Designing a minibinder against a cytoplasmic protein from Oceanispirochaeta

The target was a cytoplasmic protein from Oceanispirochaeta, possibly a single domain of it.

Target sequence: MKKVIIFAFQGEPVCFAHAMLNVLNMDEKGYETGLIIEGSACSLIGALNEPSHPQHKLYSKIISKGLLAGVCRACCHQMGTLEEAEAQGLPLLSDMAGHPPMEPWISKGYEVITL

Starting binder sequence: GKMKKLKEELEKALESLKAEFERRGKEKEAEFADQAVKQKKPLADKVDMKEILLNLKRRARVIEIYVSKELANEVLKIEEKFLAKYEKIDAELN

Folding the sequences together gives this model.
Amino acid sequence: MKKVIIFAFQGEPVCFAHAMLNVLNMDEKGYETGLIIEGSACSLIGALNEPSHPQHKLYSKIISKGLLAGVCRACCHQMGTLEEAEAQGLPLLSDMAGHPPMEPWISKGYEVITL
Amino acid sequence: GKMKKLKEELEKALESLKAEFERRGKEKEAEFADQAVKQKKPLADKVDMKEILLNLKRRARVIEIYVSKELANEVLKIEEKFLAKYEKIDAELN
């Protein structure tokens, strides 16, 4: 079984769209995969949840398929989206000084890709 | 119908799991059990039981990685139980 976890750091909408598209493509191909939202990408979660947003359907598909592994608590706080993440019921990850460490995925045999 | 009742039973099972870990003073586990209940709510009106169960199964993987093996196993037990119930109901409807 191929195992890939994608950490999306970039708040640029095109970069983030590619992170979502690759997770969906890998899932379709039978990978064990998921998405972690980090860095300035944490600023996007409010806008992405609006039905009028061009990437809303893609974001909703990631969530409905259980492919969102989590969001960084510290980065959501820094970006001003912590309350939005809580309101959406998103998994808030904080084990490494408020951030999700990458190492546990590596020890479980995942390839880690950052976008 | 039967599917709505099954969803309600699942919610009660997850709330009971949250409460169990709260009583044991395991705050991190209780928080993640609570998130498992709430994650479906932003899309709940359009998310079916199969998607909810897939979410739980994938959630248990994250829980094992970041929280505890004990909570992950309890979530998986709930997922397995309710998947079996879902499949029986789905087979009756089709």

All structures and binding outcomes described here were predicted computationally, and none was measured.

The first variant made the changes E20K and V37I, in the binder's first and second helices. Neither original residue had a lasting contact with the target. The pair was computed to be favorable and became the parent sequence, the design from which later variants were made until another improved on it. The new residues did not engage the target either, so the contacts left the gain unexplained.

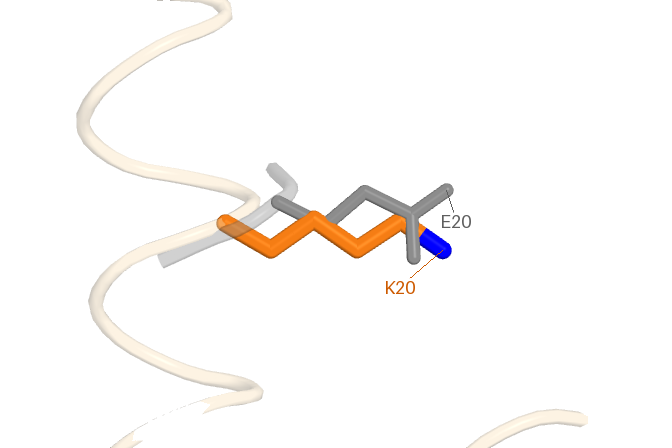
The E20K site, with no target residue near enough to draw; close-ups show old side chains in gray, new ones in orange and target residues in blue. These views use one predicted model apiece and draw its polar contacts as dashes; a bond that most other predictions lack is treated as absent in the text.

Next came K28E and R59K. Binder Lys28, in the second helix, formed a salt bridge with target Asp95, while Arg59, in the third, hydrogen-bonded to the backbone of target Gly89 and lay against Pro91. This combination was computed to be strongly unfavorable. Glu28 put a negative charge beside the target aspartate, and Lys59 lost the arginine's contacts. Repulsion was a plausible cause, though the two effects could not be separated.

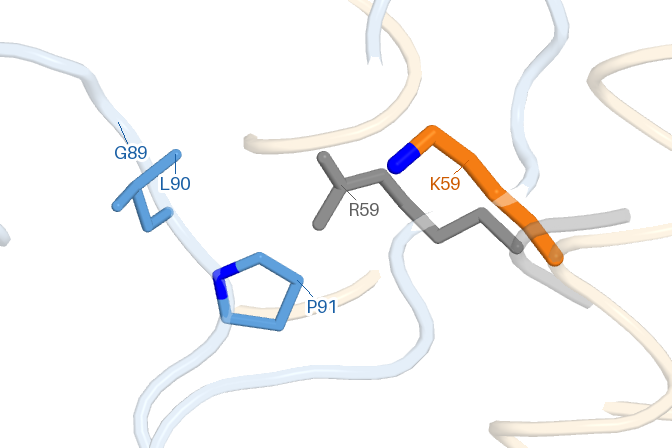
R59K with target Gly89, Leu90 and Pro91.

R58Q replaced a third-helix arginine that paired with target Asp27, hydrogen-bonded to the Lys65 backbone and rested on Gly66 and Leu67. The computed effect was roughly neutral, and the parent sequence stayed. Of those partners, glutamine kept only Gly66, suggesting that the salt bridge added little. Exposed ion pairs often barely repay the cost of shedding water.

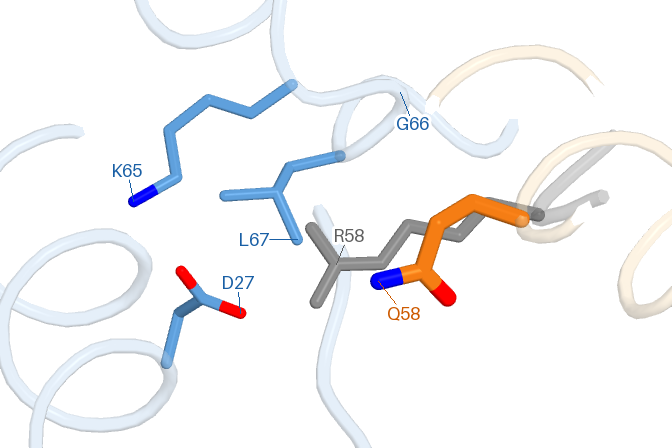
R58Q with target Asp27, Lys65, Gly66 and Leu67.

F32H was paired with A84K. Binder Phe32 touched target Pro91 and Leu93, whereas Ala84, in the fourth helix, had no stable partner. Computed to be favorable, this variant became the parent sequence. His32 kept Pro91 but lost Leu93, and Lys84 did not engage the target. Elsewhere, binder Ile65 gained contact with target Lys108, and binder Tyr66 with target Ile36. The binder may have settled more closely, but neither change could be credited alone.

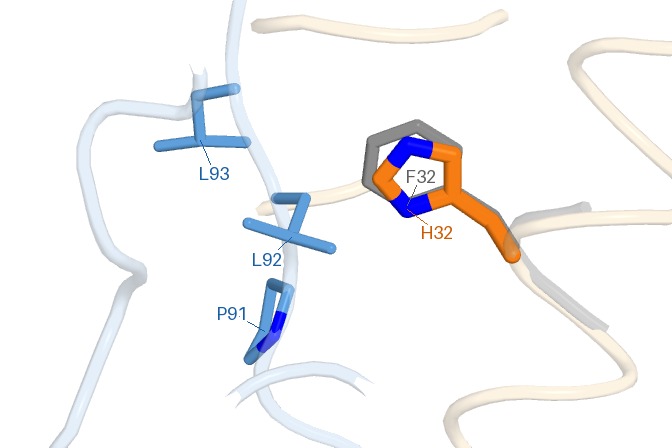
F32H with target Pro91, Leu92 and Leu93.

P42L changed a second-helix proline that had no consistent target contact. It was computed to be favorable and was carried into the parent sequence. Leu42 leaned against target Gln88, although binder Arg61 lost a salt bridge with target Glu32. Leucine probably helped by adding contact surface and by restoring the backbone hydrogen-bond donor that proline lacks, which would steady the helix.

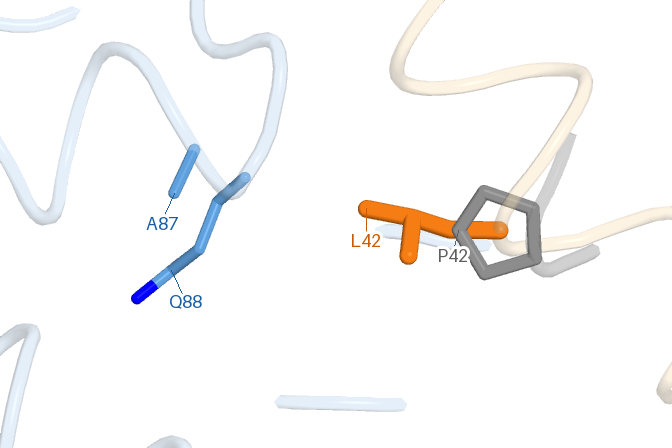
P42L with target Ala87 and Gln88.

The following variant combined R58V and Y66A in the third helix. Binder Arg58 held its contacts around target Asp27. Tyr66 sat among target Ile36, Leu93, Pro100, Pro101 and Trp105, hydrogen-bonding to Trp105 and the Pro101 backbone. Together the changes were computed to be highly unfavorable. Val58 retained only target Gly66, and Ala66 only Leu93. Since glutamine had been tolerated at 58, emptying the tyrosine's largely hydrophobic pocket was the likelier cause.

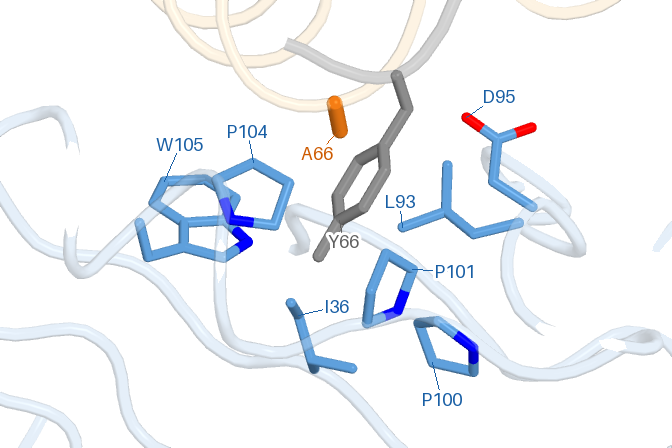
Y66A with target Ile36, Leu93, Pro100, Pro101 and Trp105.

R58A and R59A removed adjacent binder arginines, one reaching target Asp27 and Lys65 through Leu67, the other Gly89 and Pro91. The computed outcome was very unfavorable. Ala58 touched only target Gly66, Ala59 had no stable partner, and binder His32 lost both Pro91 and a hydrogen bond it made in the parent sequence to the target Leu92 backbone. Shortening both side chains may have loosened the neighboring helix too.

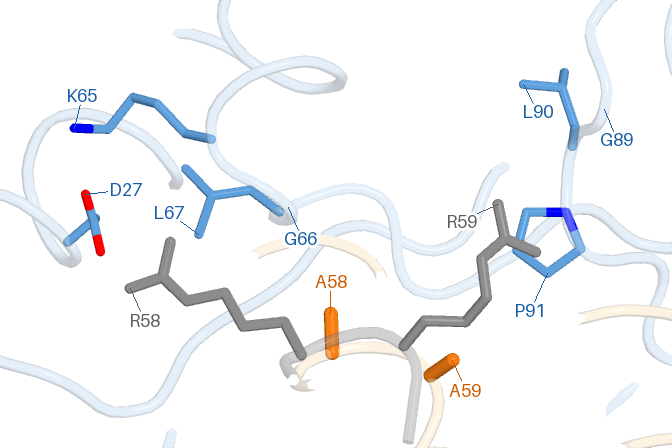
R58A and R59A with target Asp27, Lys65, Gly66, Leu67, Gly89 and Pro91.

E31K and L42R altered the second helix, where binder Glu31 formed a salt bridge with target Arg73 and Leu42 met target Gln88. They were computed to be unfavorable. Arg42 made new hydrogen bonds to target Asn49 and Gln88, but Lys31 found no partner, and binder Gln35 and Gln39 both left target Gly89. The added bonds apparently did not offset these losses.

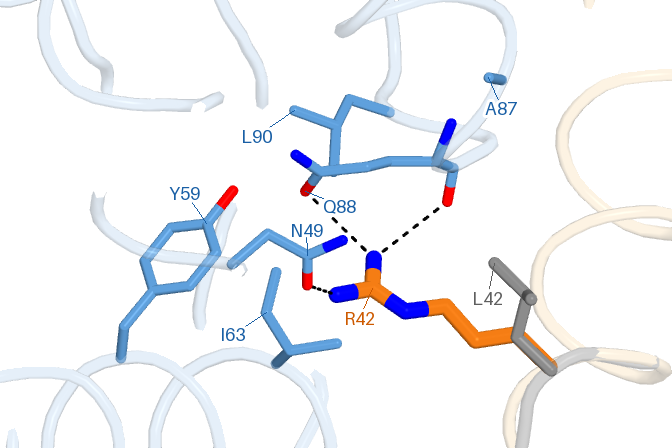
L42R with target Asn49, Ile63, Ala87 and Gln88.

R58E reversed the charge of the binder arginine paired with target Asp27. This was computed to be unfavorable. Glu58 kept only target Gly66, just as the tolerated, similarly sized glutamine had. The comparison pointed to charge, since a carboxylate probably sat poorly near an aspartate and backbone carbonyls.

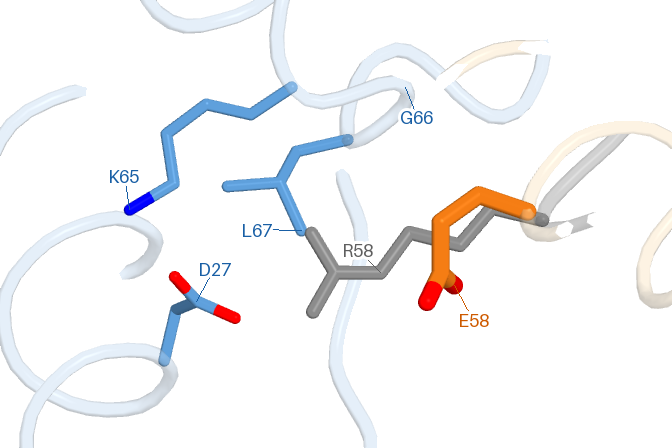
R58E with target Asp27, Lys65, Gly66 and Leu67.

N55F and I65L both fell in the third helix. Binder Asn55 hydrogen-bonded to the backbone of target Ile63 and Ser64 and touched Gly66, while Ile65 covered target Pro104, Trp105 and Lys108. The computed result was unfavorable. Leu65 kept the same partners, but Phe55 retained only Gly66, and binder Glu51 lost its hydrogen bond to target Ser64. The missing polar contacts seemed the likelier problem, although leucine's different shape could have contributed.

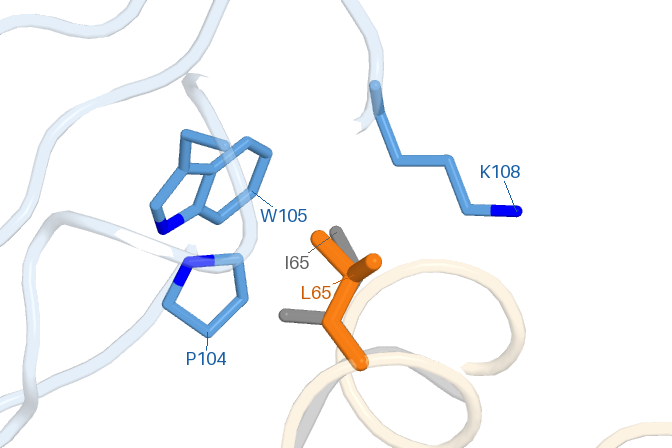
I65L with target Pro104, Trp105 and Lys108.

Another variant carried Q35L and L54F. Binder Gln35 lay across target Gly89 and Pro91, and Leu54 only grazed target Lys65. This pair was computed to be markedly unfavorable. Phe54 remained marginal and Leu35 kept only Pro91. Binder Glu31 lost target Arg73, while His32 traded target Pro91 and Leu92 for a hydrogen bond to Asp95, suggesting that the second helix had shifted.

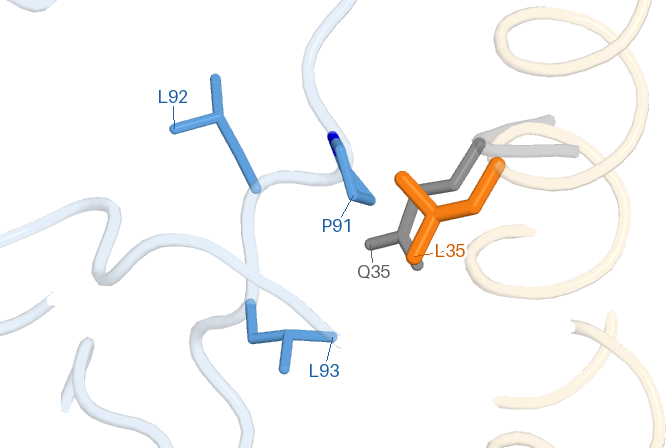
Q35L with target Pro91, Leu92 and Leu93, the old binder overlaid on the new pose.

R61F and I65F introduced rings into the third helix. Binder Arg61 had hydrogen-bonded to target Tyr110 and the Thr33 backbone, and Ile65 had covered target Pro104, Trp105 and Lys108. The variant was computed to be unfavorable. Phe61 met target Trp105 and Tyr110 without hydrogen bonds, Phe65 reached no new partner, and binder Glu64 lost its salt bridge to target Lys108. Aromatic contact apparently could not replace the polar interactions.

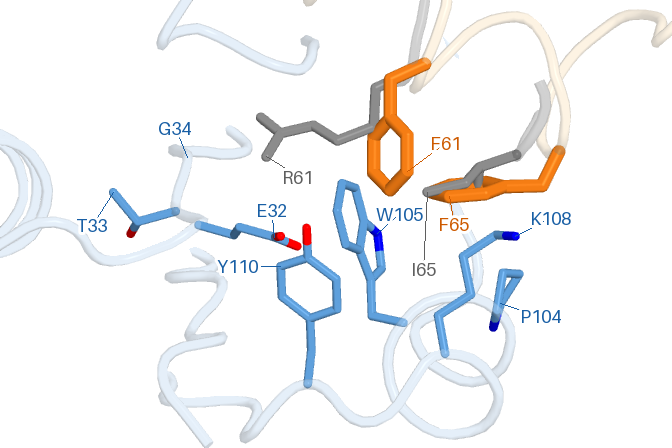
R61F and I65F with target Thr33, Pro104, Trp105, Lys108 and Tyr110.

Q35H changed only the binder glutamine lying on target Gly89 and Pro91. It too was computed to be unfavorable. Histidine kept both partners and added target Leu90 and Leu92, so the contacts did not explain the decline. Touching more of the target did not guarantee a better fit.

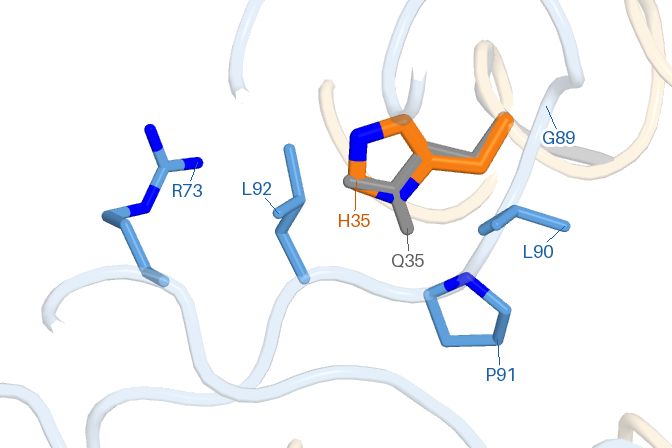
Q35H with target Gly89, Leu90, Pro91 and Leu92.

Q35F and R59T replaced binder Gln35 and Arg59, which both contacted target Gly89 and Pro91. Their joint effect was computed to be about neutral, leaving the parent sequence in place. Thr59 had no stable partner, but Phe35 lay on target Pro91 and Leu92, and binder Lys38 gained target Gly89 and a hydrogen bond to the Glu86 backbone. These gains may have compensated, and Arg59 was evidently dispensable in this setting.

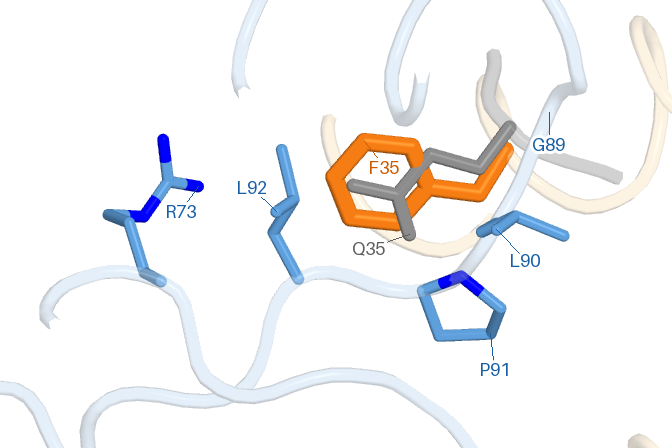
Q35F with target Gly89, Leu90, Pro91 and Leu92.

E31D shortened the binder's link to target Arg73, and Y66M replaced the tyrosine in the pocket by target Trp105. The two were computed to be unfavorable. Asp31 lost the salt bridge, presumably for lack of reach. Met66 kept most of the pocket contacts but lost target Ile36 and the hydrogen bonds, suggesting that a flexible hydrophobic chain only partly stood in for tyrosine.

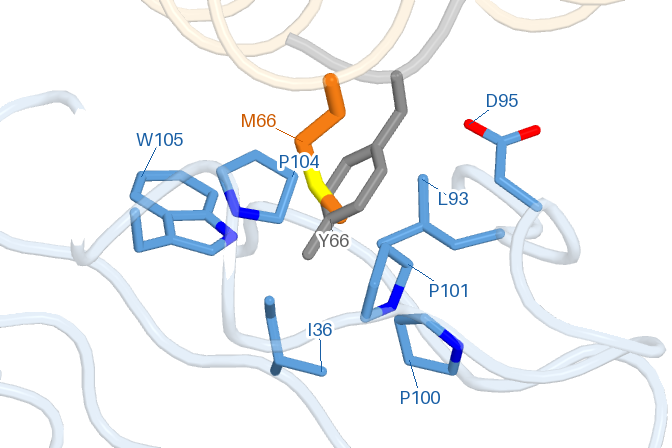
Y66M with target Ile36, Leu93, Pro100, Pro101 and Trp105.

R59P replaced the third-helix arginine that reached target Gly89 and Pro91. The computed effect was strongly unfavorable. Pro59 made no lasting contact, and binder Glu31 and His32 lost their partners too. Threonine had also given up the arginine's contacts, alongside Q35F, without such a penalty, so proline probably did additional harm by distorting the helix.

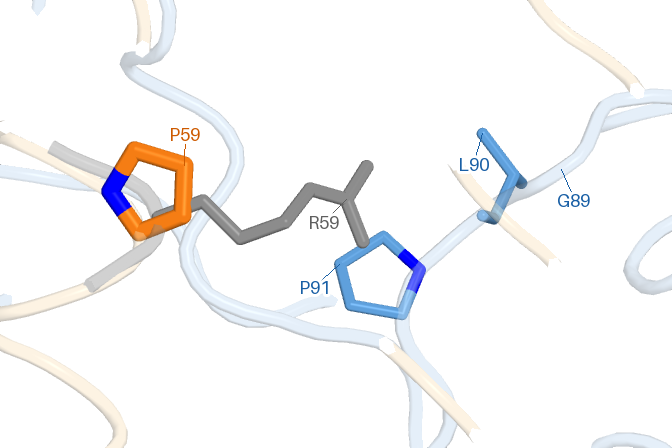
R59P with target Gly89, Leu90 and Pro91.

H32G and K38R followed. Binder His32 contacted target Pro91 and the Leu92 backbone, while Lys38 merely brushed target Glu86 and Gly89. This variant was computed to be unfavorable. Neither new residue engaged the target, and binder Glu31 lost its salt bridge. Glycine may have both removed a useful side chain and weakened the second helix.

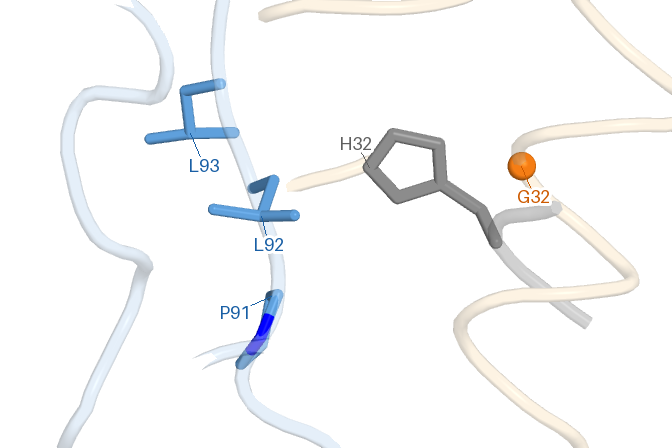
H32G with target Pro91, Leu92 and Leu93.

L54K and R59F changed the binder leucine skimming target Lys65 and the arginine on target Gly89 and Pro91. The pair was computed to be very unfavorable. Neither replacement held a contact, and binder Glu51 left target Ser64. A lysine near target Lys65, or a ring unable to bond to the loop backbone, could have been responsible.

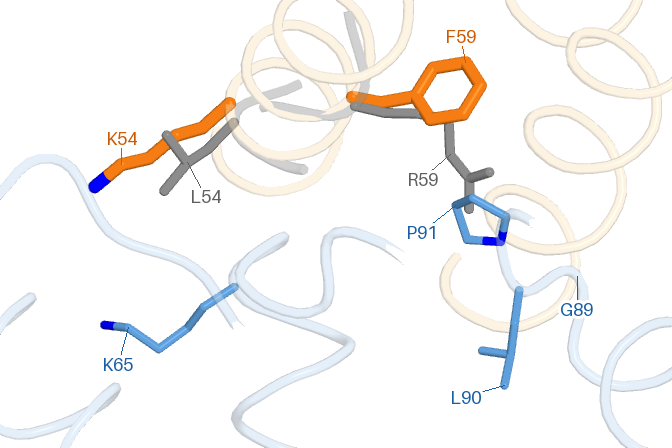
R59F and L54K with target Lys65, Gly89, Leu90 and Pro91.

L43K put a charge in place of a second-helix leucine resting on target Ser64. It was computed to be strongly unfavorable. Lys43 had no stable partner, and binder Leu42 lost target Gln88. The leucine probably helped seat this part of the helix in a way that a charged side chain could not.

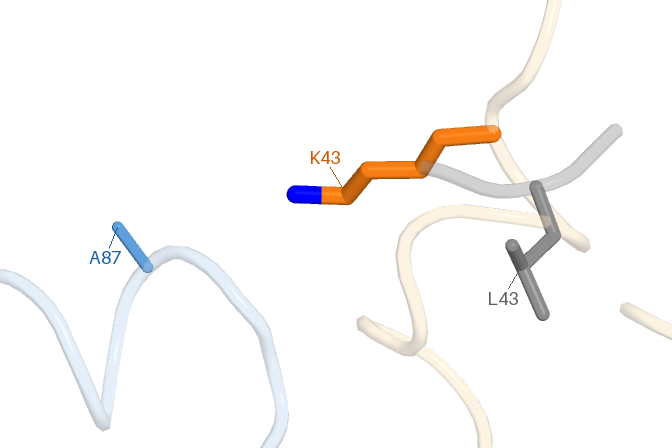
L43K with target Ala87, the old binder overlaid on the new pose.

The best design overall was the parent sequence carrying E20K, F32H, V37I, P42L and A84K. It was computed to be far more favorable than the start, with a confidently predicted interface.

Final binder sequence: GKMKKLKEELEKALESLKAKFERRGKEKEAEHADQAIKQKKLLADKVDMKEILLNLKRRARVIEIYVSKELANEVLKIEEKFLKKYEKIDAELN

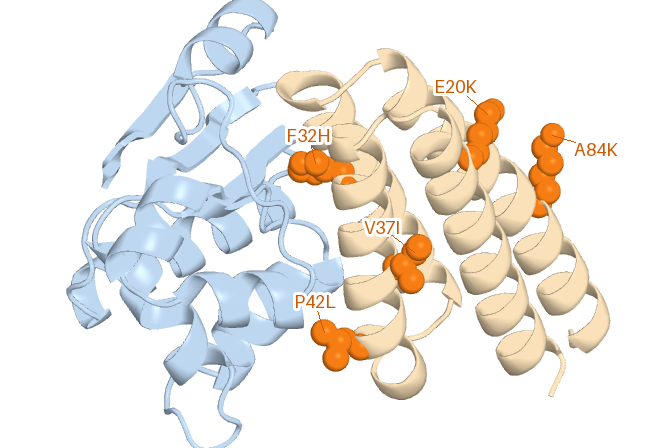
The final complex, with the target pale blue, the binder pale orange and side chains that differ from the start as orange spheres.

The predictions favored a binder that presented its second and third helices to the target, with Tyr66 filling and hydrogen-bonding within the pocket around target Pro101 and Trp105, and Ile65 beside it. They favored leucines at binder positions 42 and 43, His32 and Gln35 along the target's Gly89 to Leu92 loop, and hydrogen-bonding side chains at binder positions 55 and 61. Binder Lys28 and Glu31 complemented target Asp95 and Arg73. Position 58 accepted arginine or glutamine, while Arg59 was replaced without loss only by threonine alongside Phe35. Several of these preferences rested on paired changes and remained tentative. The predictions argued against acidic residues facing target Asp27 or Asp95, lysine at binder position 43, a small residue at 66, and proline or glycine in the contacting helices.